# A helical minibinder against a GCN5 family acetyltransferase

The target, a gammaproteobacterial GCN5 family acetyltransferase: MIIRQVSLNDAEKLVALFHLLDTETAFMLFEPGERQLTAEQQRKQLSEFVDSNQQTMFVAENDAGEIAGFIVGVGGKMNRIRHSLYCVIGLRNSAQGKGIGRQLMTTLEAWASHHDFHRLELTVMAHNARARQLYTSAGFAEEGIKRDAMRVDGKYVDEIYMAKLLNANSAK

The starting 83-residue binder: SEARRDALYALYWDQIEELVEERLDEDPDVSSAEVYSAALEFAEEAADEGDEDTRRAAYLAMFRFQIFYKKIRRRYEARVEAR

A model of the two together, with the target as the first chain:
Amino acid sequence: MIIRQVSLNDAEKLVALFHLLDTETAFMLFEPGERQLTAEQQRKQLSEFVDSNQQTMFVAENDAGEIAGFIVGVGGKMNRIRHSLYCVIGLRNSAQGKGIGRQLMTTLEAWASHHDFHRLELTVMAHNARARQLYTSAGFAEEGIKRDAMRVDGKYVDEIYMAKLLNANSAK
Amino acid sequence: SEARRDALYALYWDQIEELVEERLDEDPDVSSAEVYSAALEFAEEAADEGDEDTRRAAYLAMFRFQIFYKKIRRRYEARVEAR
Repeated sequence: MIIRQVSLNDAEKLVALFHLLDTETAFMLFEPGERQLTAEQQRKQLSEFVDSNQQTMFVAENDAGEIAGFIVGVGGKMNRIRHSLYCVIGLRNSAQGKGIGRQLMTTLEAWASHHDFHRLELTVMAHNARARQLYTSAGFAEEGIKRDAMRVDGKYVDEIYMAKLLNANSAK
Repeated sequence: SEARRDALYALYWDQIEELVEERLDEDPDVSSAEVYSAALEFAEEAADEGDEDTRRAAYLAMFRFQIFYKKIRRRYEARVEAR
């Protein structure tokens, strides 16, 4: 398993990955059948992630050359929030429990520090125990609960705000 | 320029979110695929009609929407149900 930055040549592999993730999980991706992107459309969207200092994407590639997971960081677009990077991670079920999620998080954190981001942030559904454990183990702290923030399968679900501050040498 | 692309991205992101909320207001049972397709069509039209800054901003906004769509919809559904 290799963690690397995304390239334009990954478009076909990413379309395949997203279709699989749409089937395997409902937490942060489209429902099955919602995503109707061609590889060319995906390639056009990737162009903003391959050479930017404001957003990035890393992928986990297995020995067969398939992409088993990804992590995305999108920076704030206003000066007052440009120091924050919003994070999204997706793993195939077959890639879970193998430390790959932590490797993706570590890689994104290194990129964020190199590009002078001060804060990583995300939200997670309160009952997503696996994701919360990953983020806590990566050094994220809970910052709050948005009660009944989402409705999933007819039930209200809380969201948990989590963040990790980078550059520990910065004084308050 | 980078500043221009950031402003266009923010504009297109807001327009995509507004499109999603308008479709849900009109028909709360509208399929997620229909809303996604409408957002994709909007972004591609903006990209095709604009210059390079417009094209890049539109594609970035659509990529972010691709990541966050379920979250936006579920938040909307929760707000409507809470009323």

The binder's third helix runs from the target's helical Gln45, Glu48 and Phe49, past strand residues Val72 and Val88, to Met150 and Glu159. Its other two helices meet flanking loops. All structures and binding outcomes here are computed predictions, untested by experiment. Each mutant is compared with the template, the best design so far.

## The rim along the target helix

R56Q leaves predicted binding essentially unchanged. Binder Arg56 forms a salt bridge with target Glu48, whereas glutamine only lies against it, suggesting that this charge pair is dispensable. The starting design remains the template.

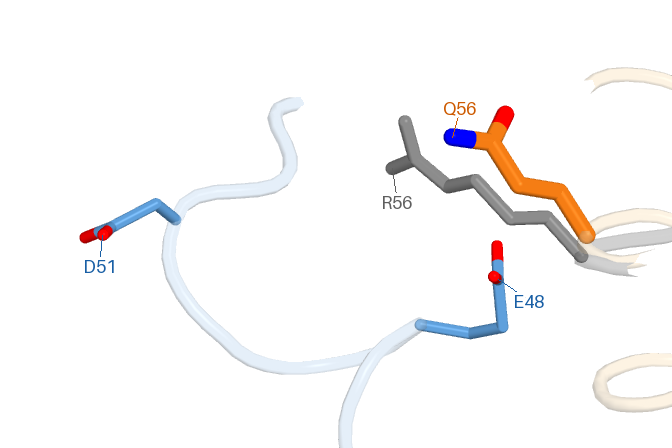
R56Q near target Glu48 and Asp51, with the old side chain gray, the new one orange and target residues blue. In every panel, a dashed line is a polar contact in that particular model; a bond that most other predictions lack is treated as absent in the text.

The mutant combining S32A, L40V and F68H is predicted to weaken binding. In the template, Ser32 hydrogen-bonds to target Glu34, Leu40 touches target Leu37, and Phe68 meets target Tyr86 and Val88. The mutant cannot be placed reliably, so the cause stays open.

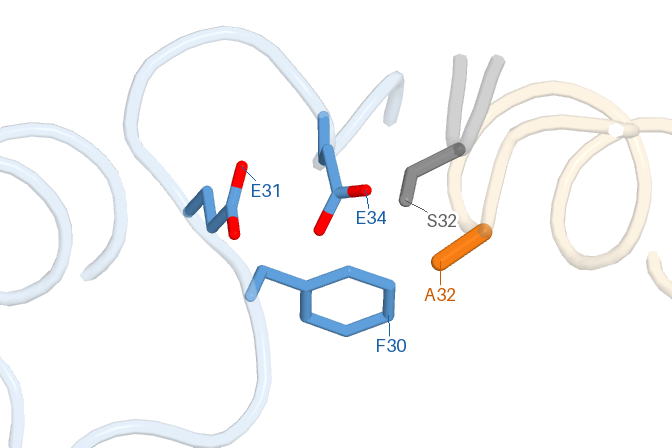
S32A beside target Phe30, Glu31 and Glu34.

With L40I alone, predicted binding is much stronger. Isoleucine gives up leucine's contact with target Leu37 and only grazes target Gln41 and Gln45, which hardly explains the gain. The benefit may be indirect: binder Lys70 gains a salt bridge to target Glu31, and binder Arg75 moves clear of the like-charged target Lys146. This mutant becomes the template.

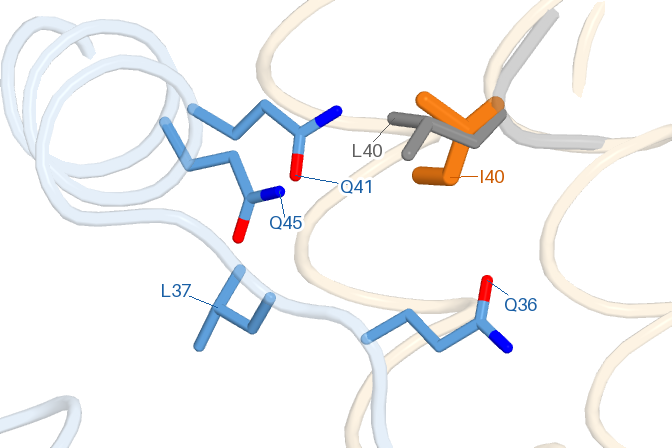
L40I among target Gln36, Leu37, Gln41 and Gln45.

## Charged contacts near Glu159

Together, Y9H, A33G and R75H are computed to be highly unfavorable. The template's Tyr9 rests on target Lys77, its Ala33 makes little contact, and its Arg75 pairs with target Glu159. Mostly neutral histidine would replace that charge poorly, but without a dependable model this is conjecture.

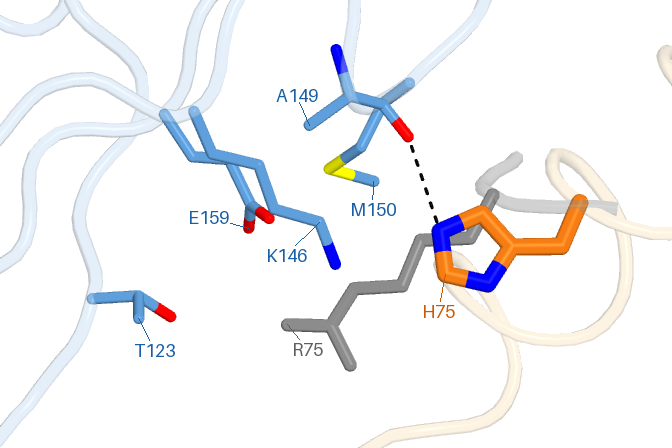
R75H with target Thr123, Lys146, Ala149, Met150 and Glu159.

Predicted binding is stronger with Y12L, M62Q and K71R. Binder Arg71 keeps lysine's hydrogen bonds to target Tyr86 and Thr123 and adds a salt bridge to target Glu159, plausibly through its longer reach. Binder Gln62 adds a hydrogen bond to target Gln45 that methionine lacked, while position 12 stays off the interface. No edit can be credited separately, and all three enter the template.

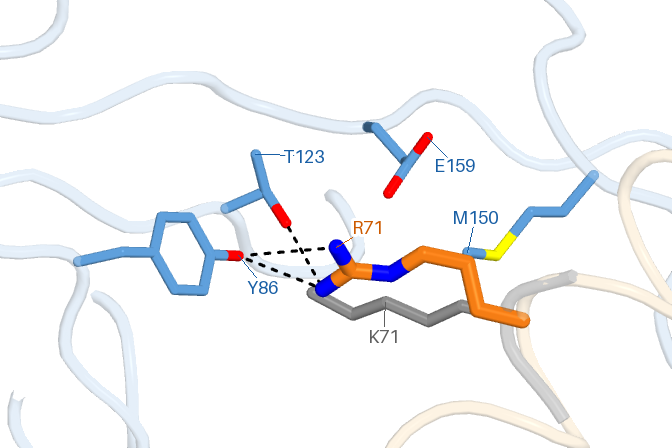
K71R with target Tyr86, Thr123, Met150 and Glu159.

## The central face and its edges

The combination of I40V, R56S and Y59F is predicted to weaken binding greatly. Binder Ser56 trades the salt bridge with target Glu48 for a hydrogen bond, Phe59 keeps tyrosine's contact with target Lys44, and Val40, like isoleucine, skims target Gln41. These modest differences explain little, although binder Lys70 and Arg74 also lose polar contacts farther away.

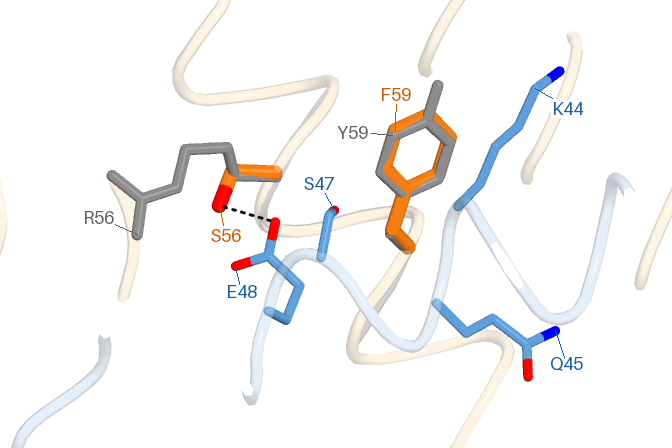
Y59F and R56S beside target Lys44, Gln45, Ser47 and Glu48.

For Y59Q, F63W and R71Q, predicted binding is much weaker, and no trustworthy arrangement emerges. The template's Phe63 nestles among target Gln45, Phe49, Met57 and Val72, where tryptophan may be too bulky. Glutamine would also remove the binder's charge at 71 and its ring at 59.

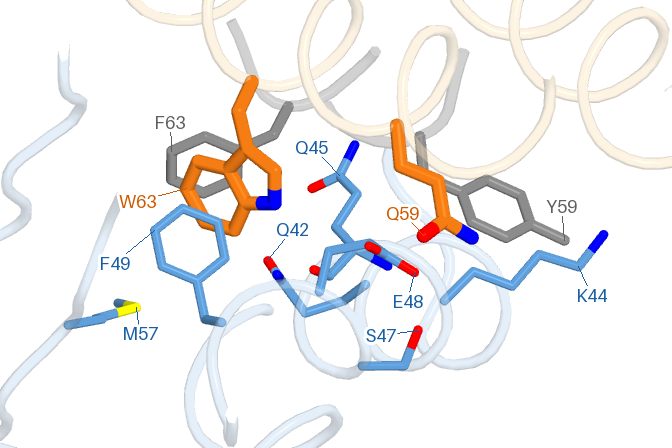
F63W and Y59Q near target Gln42, Lys44, Gln45, Glu48, Phe49 and Met57.

Y36F, R64V and F68Q together are computed to be favorable. Binder Phe36 retains tyrosine's contacts with target Phe30 and Arg35, and Val64 brushes target Val74 where arginine had no steady partner. Binder Gln68 makes far less contact with target Tyr86 and Val88 than phenylalanine did, so that ring appears unnecessary. The contacts do not account for the improvement, but the template takes all three edits.

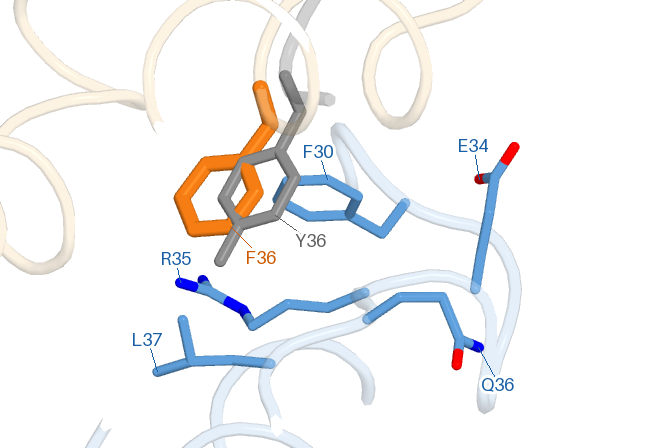
Y36F with target Phe30, Glu34, Arg35, Gln36 and Leu37.

## The pocket at Phe49 and Val72

A33F, F63E and E77D make predicted binding far weaker. In the template, Ala33 lies against target Phe30 and Glu34, and Glu77 just reaches target Arg151. The likeliest problem is a carboxylate replacing binder Phe63 in a largely nonpolar pocket, although the mutant's placement is uncertain.

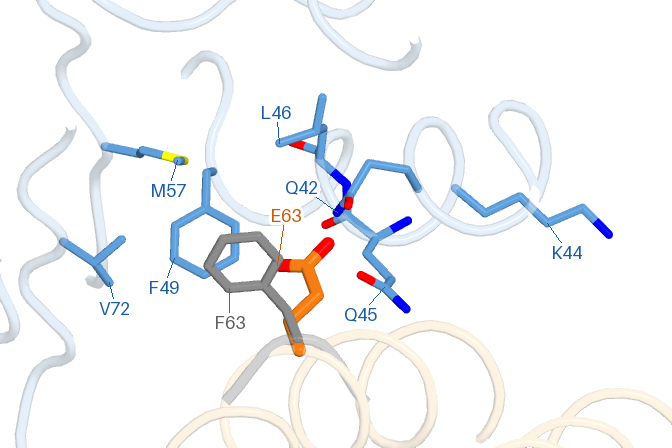
F63E, overlaid on the template's pose, near target Gln45, Leu46, Phe49, Met57 and Val72.

The mutant bearing L60H, F63Y and E81W is computed to be very unfavorable. It alters the binder's Phe63, its Leu60, which covers target Glu48, Phe49 and Gln55, and its Glu81, which pairs with target Arg151. With no credible model of the complex, the effects cannot be separated.

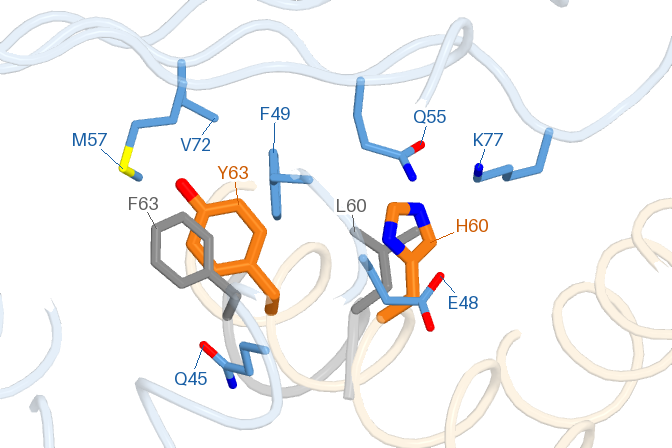
F63Y and L60H near target Gln45, Glu48, Phe49, Gln55, Met57 and Val72.

F63Y by itself is predicted to weaken binding sharply. Tyrosine touches the same target residues as phenylalanine: Gln45, Phe49, Met57 and Val72. Its hydroxyl presumably adds bulk and polarity that the pocket accommodates poorly. A snug nonpolar site would also fit the results with tryptophan and glutamate.

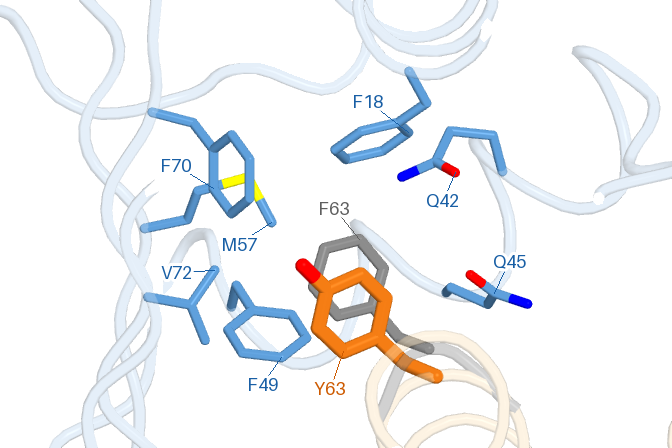
F63Y among target Phe18, Gln45, Phe49, Met57, Phe70 and Val72.

With I67K, predicted binding is again much weaker. Binder Ile67 sits against target Phe18, Val72 and Val88, none of which can offset a charge. The cost of stripping water from lysine is a likely reason, though the mutant finds no well-defined position.

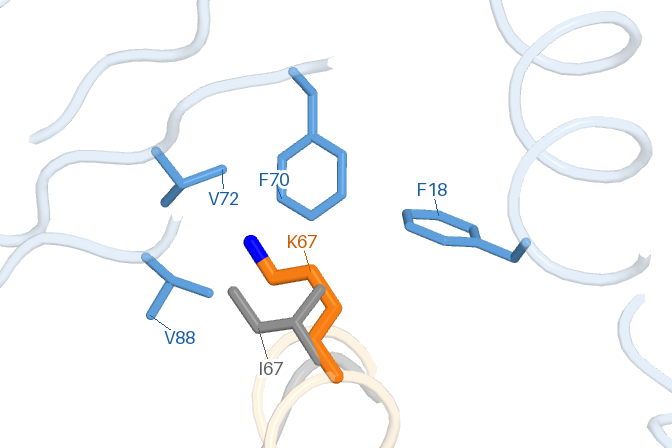
I67K, overlaid on the template's pose, with target Phe18, Phe70, Val72 and Val88.

## Flanking loops and the pocket's rim

D6T, Y59W and R75F are computed to be strongly unfavorable, and the binder shifts. Its Trp59 still meets target Lys44, but Thr6 loses aspartate's salt bridge to target Arg82. Binder Phe75 abandons arginine's contacts with target Met150, Glu159 and Tyr161, and binder Arg71 also parts from Glu159. These lost charge pairs probably contribute.

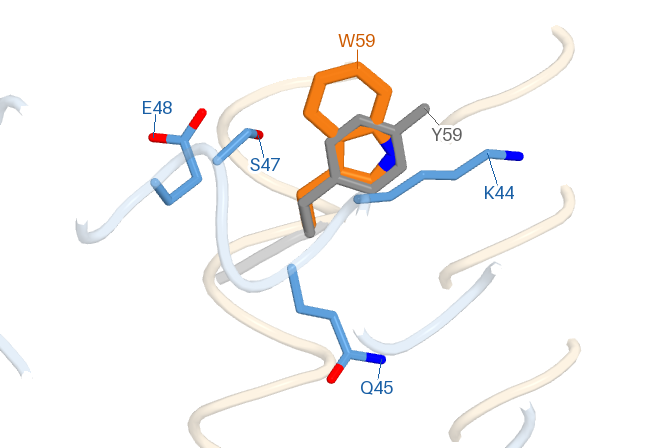
Y59W beside target Lys44, Gln45, Ser47 and Glu48.

A10L, S32R and A33G are jointly predicted to strengthen binding. Binder Leu10 reaches target Lys77 and Met78, where alanine made no steady contact. Arg32 stays against target Leu29 but loses serine's hydrogen bond to its backbone. Binder Gly33 and Ser31 gain hydrogen bonds to target Glu34, perhaps because glycine allows a closer approach. A33G also appeared with Y9H and R75H, so its own contribution is unresolved. This mutant becomes the template.

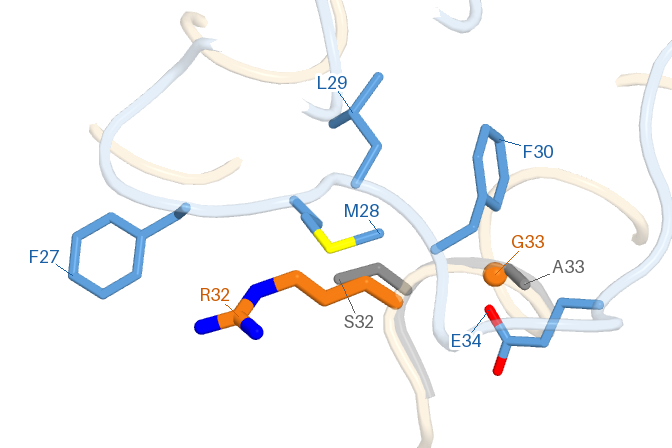
S32R and A33G beside target Phe27, Met28, Leu29, Phe30 and Glu34.

Predicted binding is much weaker with L10F, L60A and Q62L. Binder Phe10 keeps leucine's partners, but Ala60 no longer reaches target Phe49 or Gln55, and Leu62 cannot hydrogen-bond to target Gln45. Either loss could loosen the pocket's rim, and the template stands.

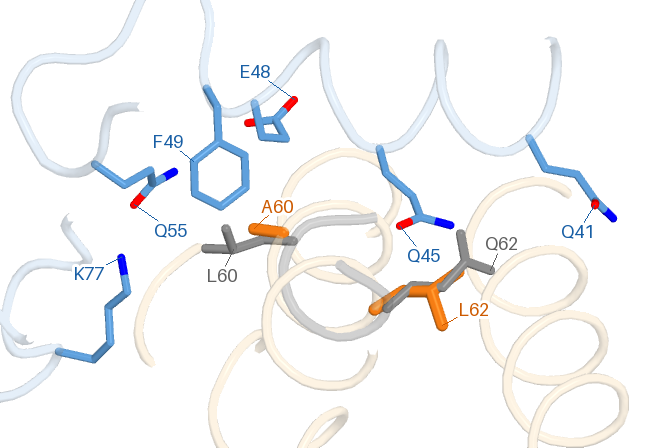
L60A and Q62L near target Gln41, Gln45, Glu48, Phe49, Gln55 and Lys77.

## The assembled interface

The best design carries A10L, Y12L, S32R, A33G, Y36F, L40I, M62Q, R64V, F68Q and K71R. Its interface is modelled with confidence, and its predicted binding is much stronger than the starting design's.

Its sequence: SEARRDALYLLLWDQIEELVEERLDEDPDVSRGEVFSAAIEFAEEAADEGDEDTRRAAYLAQFVFQIQYKRIRRRYEARVEAR

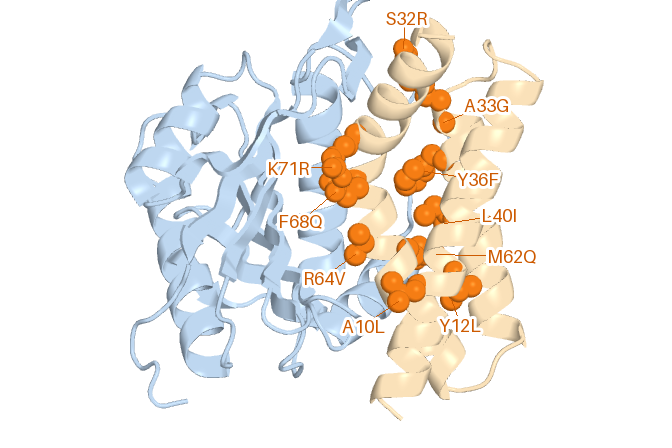
The final complex, with the target pale blue, the binder pale orange and side chains changed from the start as orange spheres.

The predictions favor a nonpolar center on the binder's third helix: phenylalanine at 63 against target Phe49, Met57 and Val72, and isoleucine at 67 against target Phe18, Val72 and Val88. They also favor isoleucine over leucine at binder position 40, whereas Arg56 can give way to glutamine.

Combined edits suggest, less firmly, keeping binder Leu60 over target Phe49, Gln62 bonded to target Gln45, and Arg71 and Arg75 paired with target Glu159. On the same evidence, leucine at 10 and glycine at 33 suit the flanking loops.

The predictions argue most clearly against a ring hydroxyl at 63 or lysine at 67, and more tentatively against extra bulk or charge at 63, a shortened side chain at 60, and loss of the positive charges facing target Glu159.